Target, a UBP-type domain-containing protein: MPQTACTHTDQIETVEPSAKGCEECLKMGDTWIHLRLCRSCGHVGCCDSSKNKHASKHFGQTNHPIVQSFEPGEDWLWCYIDNTYVEA

Starting binder, a nanobody (VHH): EVQLVESGGGVVQPGGSLRLSCAASGFTDYLSNVYWYRQAAGIERELIAAIWWNDVTLYVDSVKGRFTISRDNSENTMYLQMNSLRAEDTGLYYCATIERYGYDGIRFYWGQGTLVTVSS

Predicted starting complex, target first:
Amino acid sequence: MPQTACTHTDQIETVEPSAKGCEECLKMGDTWIHLRLCRSCGHVGCCDSSKNKHASKHFGQTNHPIVQSFEPGEDWLWCYIDNTYVEA
Amino acid sequence: EVQLVESGGGVVQPGGSLRLSCAASGFTDYLSNVYWYRQAAGIERELIAAIWWNDVTLYVDSVKGRFTISRDNSENTMYLQMNSLRAEDTGLYYCATIERYGYDGIRFYWGQGTLVTVSS
Repeated sequence: MPQTACTHTDQIETVEPSAKGCEECLKMGDTWIHLRLCRSCGHVGCCDSSKNKHASKHFGQTNHPIVQSFEPGEDWLWCYIDNTYVEA
Repeated sequence: EVQLVESGGGVVQPGGSLRLSCAASGFTDYLSNVYWYRQAAGIERELIAAIWWNDVTLYVDSVKGRFTISRDNSENTMYLQMNSLRAEDTGLYYCATIERYGYDGIRFYWGQGTLVTVSS
């Protein structure tokens, strides 16, 4: 499905995931629902349906705009600034 | 209809073992996350173990080294092996999972629970 063009795709980098689960939840011994991968730096954080919402907190702390689903069978990208799916 | 059914609870002496099962039915897709909780009398339900789609596991400190979560994908069943049981492990044990719907919606599913009693 076509998306309105996002102006932040130049911030997408080749990244390595920072952890096999939500980085912050692993350190604190807490759970997550779904994982998101920051496409600027590789931070792995938990989704907004999770108790701790670490992926969107990471956006708030760094202003890194693009996140990718880190769930099996999913490859969609989302821009926090434009609030839209992104074509990479 | 999505259902979770726990089984394997019972009465056991301290130091004993039990194996709990969580059988899932009615799911249209792969179960990705399974959580085990327990509830002792007068206490809120607490997480004790989790396993995710990539086999990452989490155990709370009070059960680490004594409990092991595992799965059997061919039977859509998760297990909790409980060894070296103690009186404080007494409680109602629940499995839980989630199902995603829509963009970011989730729904939790819970079983009815299976009772574990460790008496000395």

The site centred on the target's loop from Thr31 to His34, which all three of the binder's CDRs touched. CDR2 also reached target Lys20 and Pro72, while CDR3 extended to target Ser49, Glu74, Trp78 and Tyr85. Residues are numbered sequentially along each chain, not by an antibody scheme, and every mutation was in the binder. All structures and binding effects here were computed, not measured.

The first design made W52I in CDR2, and its predicted engagement with the target was severely impaired. Binder Trp52 had rested against target Thr31 and Trp32 and hydrogen-bonded to the latter's backbone. Isoleucine has neither the broad ring nor a side-chain donor, which may explain why no reliable bound arrangement emerged.

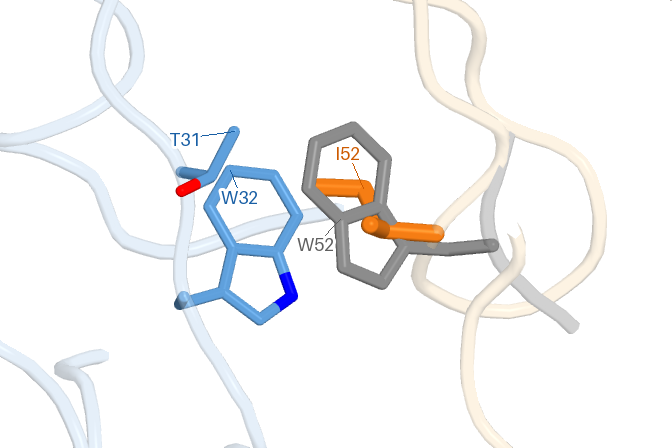
W52I laid onto the earlier design's pose, with the old side chain in gray, the new one in orange, and target Thr31 and Trp32 in blue. Throughout, dashed lines are the polar contacts of just the one model drawn; the description keeps to bonds found in a majority of the models.

Per the model, binding after R100D in CDR3 moved far below the running best, still the starting design. Binder Arg100 had lain against target His34 and formed a salt bridge with target Glu74. The variant could not be placed with confidence, so repulsion between the new aspartate and that glutamate is only a plausible explanation.

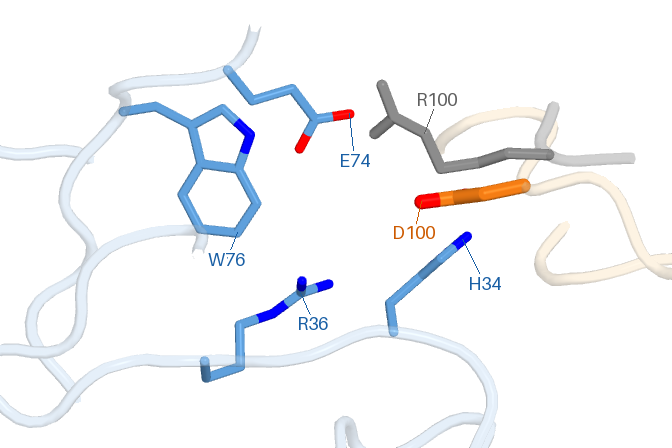
R100D laid onto the earlier design's pose, near target His34, Arg36, Glu74 and Trp76.

With I98D applied in CDR3, predicted binding was enhanced, and this design became the running best. Binder Ile98 had leaned on target Ile33, whereas the aspartate touched and hydrogen-bonded to target His34, whose ring is a natural partner for a carboxylate. Binder Trp53 also gained contact with target Phe70, and binder Arg100 with target Glu71 and the Pro72 backbone. These gains apparently outweighed the lost hydrogen bond from binder Tyr35 to the backbone of target Trp32.

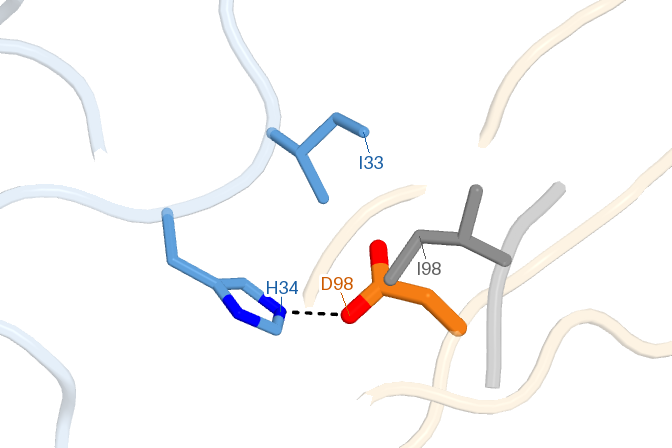
I98D beside target Ile33 and His34.

Y35R in CDR1 strengthened modelled binding and was carried forward along with I98D. By then binder Tyr35 only grazed target Trp32 and Ile33. Arginine, a long and flexible donor, restored the hydrogen bond to the target's Trp32 backbone. The surroundings adjusted too: binder Asn33 switched its hydrogen bond from the target's Ile33 backbone to target Glu71, binder Trp53 bonded to the target's Phe70 backbone, and binder Arg100 traded contact with target His34 for target Trp76.

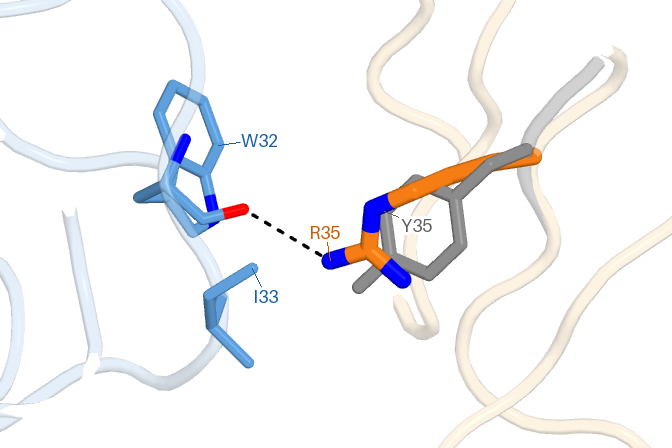
Y35R beside target Trp32 and Ile33.

With R100D tried on this new background, the binder appeared in the prediction to hold the target less tightly. Binder Arg100 had contacted target Trp76, paired with target Glu74 and hydrogen-bonded to target Tyr85. The aspartate found a hydrogen bond to target His34 and a salt bridge to target Arg36, but it also sat close to the negative charge of Glu74. Its new partners seemingly did not make up for that.

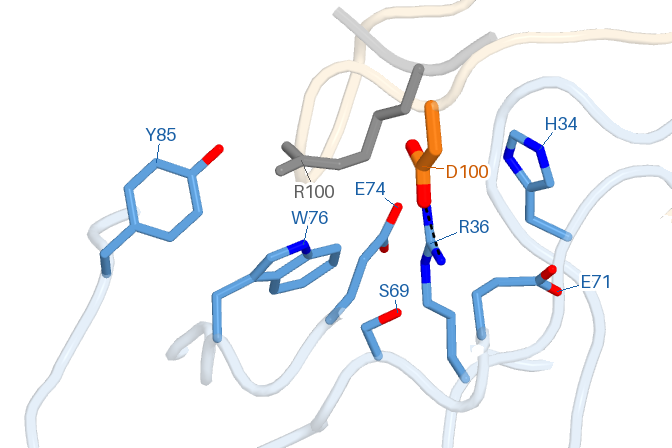
R100D among target His34, Arg36, Glu74, Trp76 and Tyr85.

Computationally, the binder carrying W52I on top of I98D and Y35R bound far less favorably than the running best. This time there was a pose to inspect. The isoleucine still touched target Trp32, but had lost the hydrogen bond to its backbone and the contact with target Thr31. That suggested hydrophobicity alone could not replace the indole.

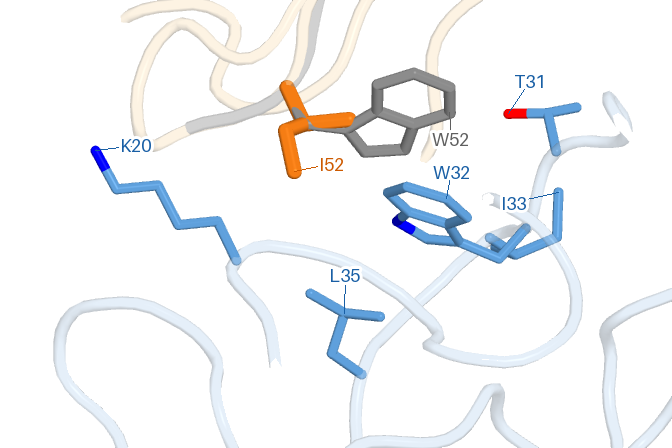
W52I with target Lys20, Thr31, Trp32, Ile33 and Leu35.

When the binder took on L58R in CDR2, its expected engagement with the target was about the same, and the running best stayed as it was. Binder Leu58 had sat against target Asp30 and Thr31, while the arginine touched target Leu26 and Thr31. No salt bridge to Asp30 appeared, so the added charge seems to have gone unused.

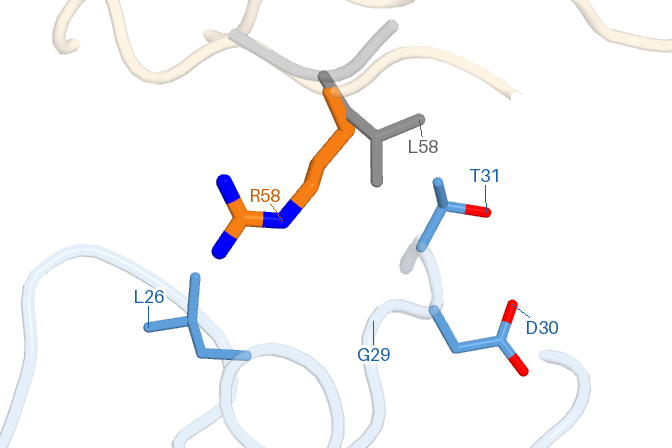
L58R near target Leu26, Gly29, Asp30 and Thr31.

Modelled binding after Y103P in CDR3 moved downward relative to the running best. Binder Tyr103 had nestled against target Trp76 and Trp78, with its backbone hydrogen-bonded to target Arg36 and Tyr85. Proline kept the Arg36 bond and touched Trp76 and Tyr85, but lost the Trp78 contact and the Tyr85 bond. Those losses fit a smaller residue with no backbone NH.

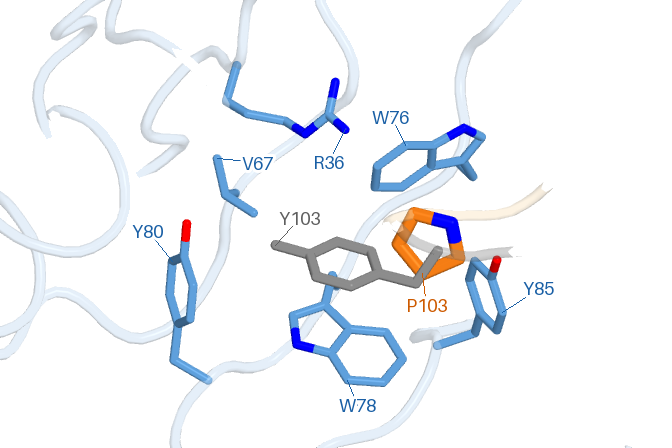
Y103P among target Arg36, Trp76, Trp78 and Tyr85.

With Y103N applied instead, computed binding was greatly reduced. The asparagine touched only target Tyr85, giving up the target tryptophans and the backbone hydrogen bonds. This aromatic patch probably rewards nonpolar surface, which proline could partly supply and a small polar amide could not.

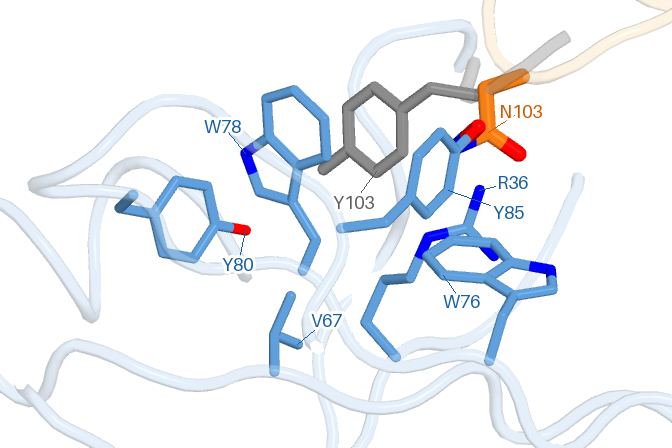
Y103N among target Arg36, Trp76, Trp78 and Tyr85.

I106V in CDR3 left predicted binding essentially unchanged and was not kept. Valine reached target Ile33, His34 and Ser49 just as isoleucine had, so the extra carbon appeared dispensable. Binder Arg100 lost its hydrogen bond to target Tyr85 at no evident cost.

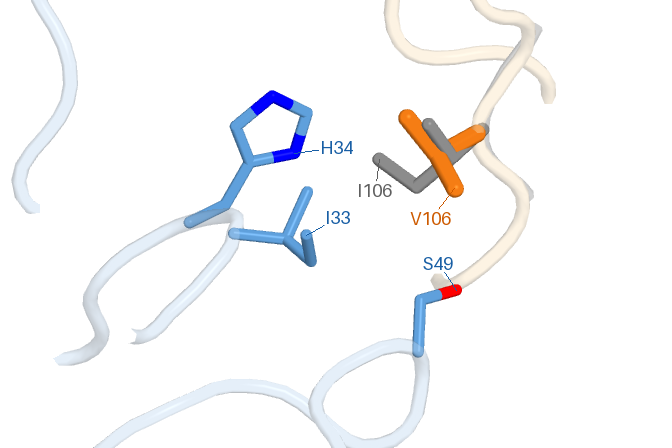
I106V beside target Ile33, His34 and Ser49.

With D98I, which restored the original residue while keeping binder Arg35, the modelled binder appeared to bind much less tightly. The isoleucine returned to target Ile33 and gave up the hydrogen bond to target His34. The bonds from binder Asn33 to target Glu71 and from binder Trp53 to the target's Phe70 backbone also disappeared. The aspartate therefore seemed to support the wider arrangement that had arrived with Y35R.

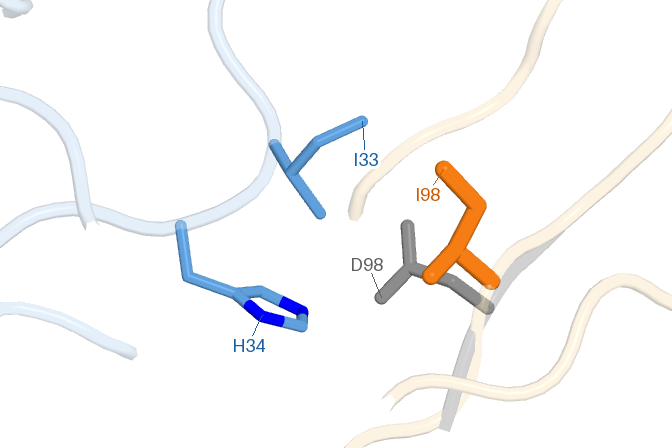
D98I beside target Ile33 and His34.

Computationally, the design carrying N54D in CDR2 compared very unfavorably with the running best, and no dependable complex was found. Binder Asn54 had hydrogen-bonded to the backbone of target Lys20. An acid near a lysine may look attractive, but if the partner was the backbone carbonyl it needed a donor, which asparagine has and aspartate lacks.

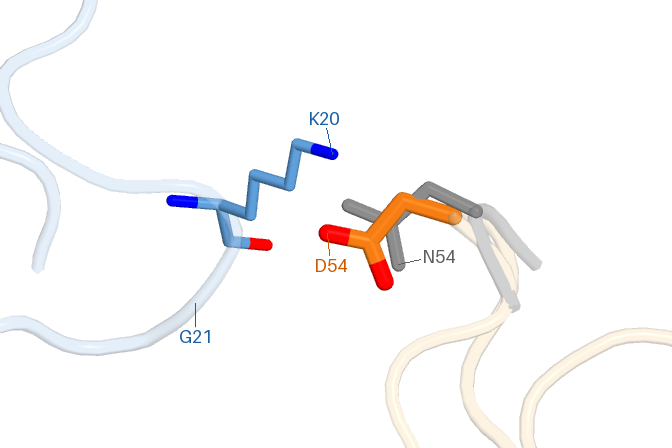
N54D laid onto the earlier design's pose, near target Lys20 and Gly21.

When the binder took on W52L, its predicted engagement was badly impaired. Like isoleucine, leucine kept some contact with target Trp32 but lost the backbone hydrogen bond and the contact with target Thr31. Changing the branching did not help, which again pointed to tryptophan's flat ring and NH.

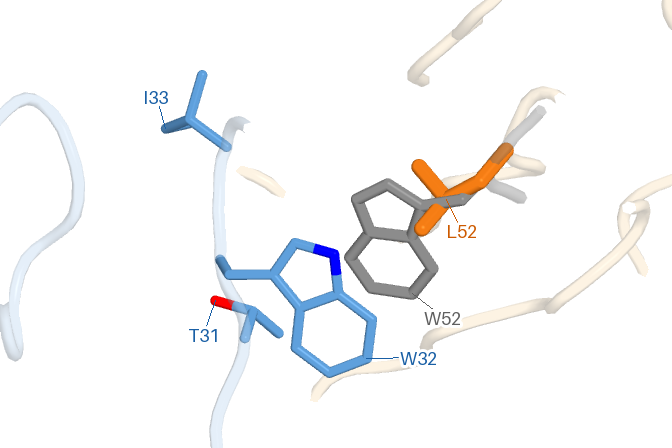
W52L with target Thr31, Trp32 and Ile33.

Per the model, binding after W53M in CDR2 fell far below the running best. Binder Trp53 had spread across target Phe70, Glu71 and Pro72 and hydrogen-bonded to the Phe70 backbone. The variant's placement was too uncertain to read, but flexible methionine presumably could replace neither the rigid surface nor the donor.

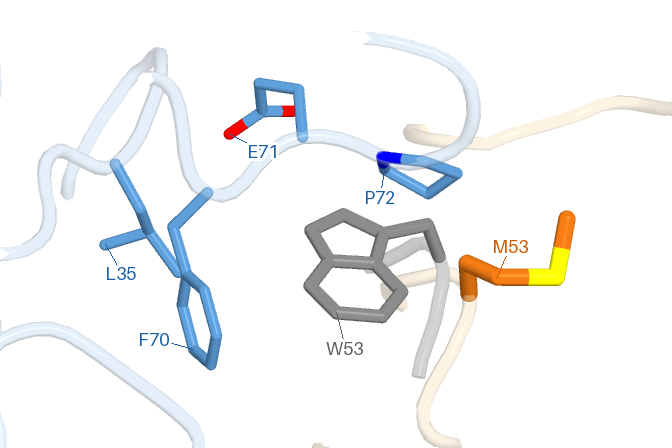
W53M near target Leu35, Phe70, Glu71 and Pro72.

With L58Y applied, binding was predicted to be enhanced, and the mutation joined I98D and Y35R in the running best. Leucine had touched target Asp30 and Thr31, while tyrosine touched only Thr31, and binder Arg100 stopped resting against target Glu74. The contacts do not explain this gain.

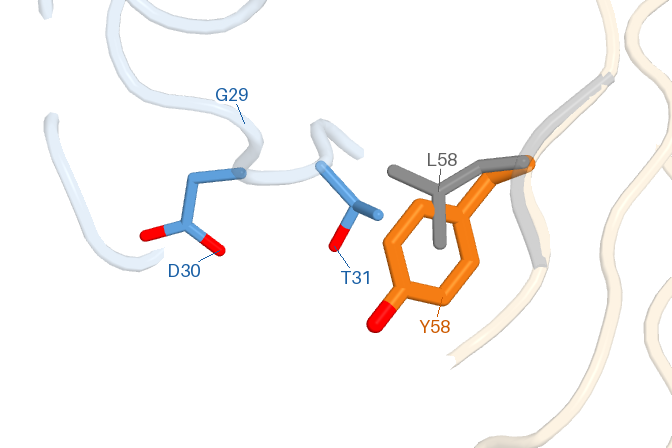
L58Y near target Gly29, Asp30 and Thr31.

D104Y in CDR3 sharply weakened computed binding and left no trustworthy bound structure. Binder Asp104 had hydrogen-bonded through its backbone to target Ser49 while sitting near the like charge of target Asp48. Removing that repulsion might have been expected to help, but the bulky ring may not have suited the loop's bound shape.

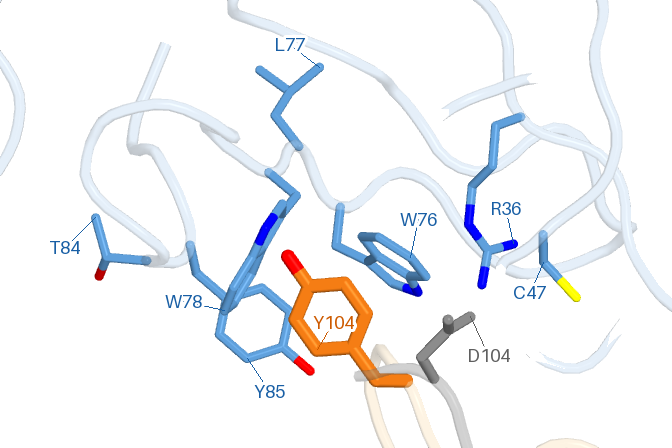
D104Y laid onto the earlier design's pose, near target Arg36, Cys47, Trp76, Trp78 and Tyr85.

With D104P, the binder appeared in the model to bind less tightly. The backbone bond to target Ser49 was gone and proline made no lasting contact, while binder Arg100 lost its hold on target Trp76 and Tyr85. Taken with the tyrosine result, this suggested that loop geometry mattered more here than relieving the charge repulsion.

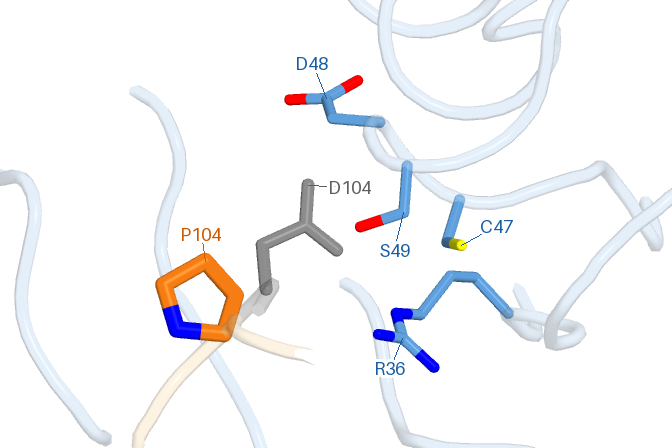
D104P near target Arg36, Cys47, Asp48 and Ser49.

Computationally, the binder carrying N33L in CDR1 bound less favorably than the running best. Leucine exchanged the hydrogen bond to target Glu71 for contact with target Ile33. Binder Ser32 picked up Glu71, but binder Arg35 and Trp53 lost their bonds to the target backbone. The swap seems to have unsettled a polar network worth more than the added hydrophobic contact.

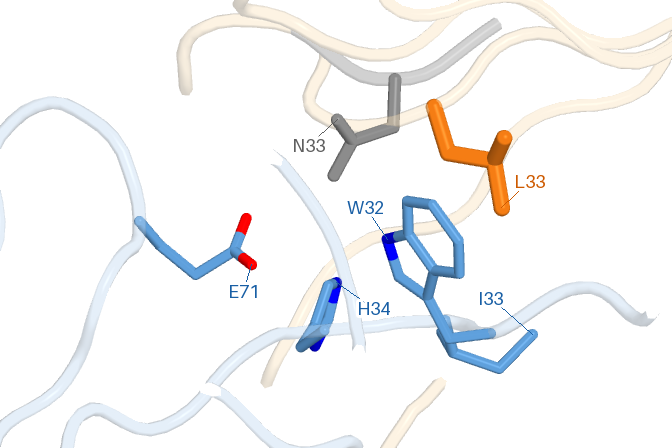
N33L with target Trp32, Ile33, His34 and Glu71.

The best design overall carried Y35R, L58Y and I98D. It was predicted to bind far better than the start, and its interface was modelled with confidence.

Final binder: EVQLVESGGGVVQPGGSLRLSCAASGFTDYLSNVRWYRQAAGIERELIAAIWWNDVTYYVDSVKGRFTISRDNSENTMYLQMNSLRAEDTGLYYCATDERYGYDGIRFYWGQGTLVTVSS

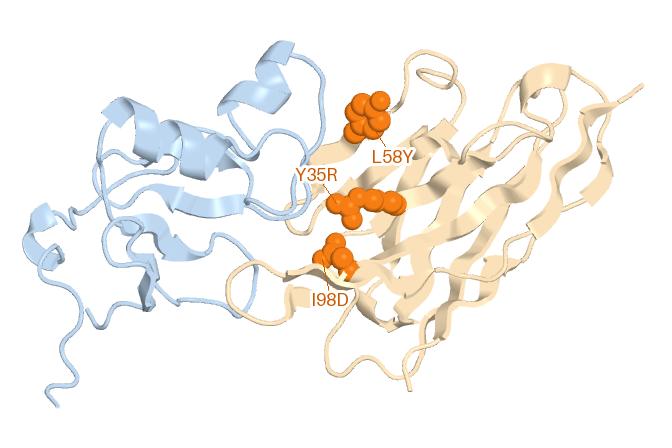
The whole final complex, with the target in pale blue, the binder in pale orange and the side chains that differ from the start as orange spheres.

For this target, the predictions favor a binder that combines aromatic surface with hydrogen bonds to exposed loop backbone. In CDR2, that means Trp52 against target Thr31 and Trp32, Trp53 against target Phe70 to Pro72, and Asn54 at the backbone of target Lys20. They also favor a polar set in which binder Arg35 reaches the target's Trp32 backbone, binder Asn33 meets target Glu71 and binder Asp98 meets target His34. Farther along CDR3, they prefer Arg100 by target Trp76 and Tyr85, Tyr103 against target Trp76 and Trp78, and Asp104 with its backbone at target Ser49.

Binder positions 58 and 106 look more forgiving: tyrosine did best of those tried at 58, and either isoleucine or valine served at 106. The predictions argue against aliphatic replacements for the CDR2 tryptophans, aspartate at binder positions 54 or 100, hydrophobic residues at 33 or 98, loss of the aromatic ring at 103, and tyrosine or proline at 104.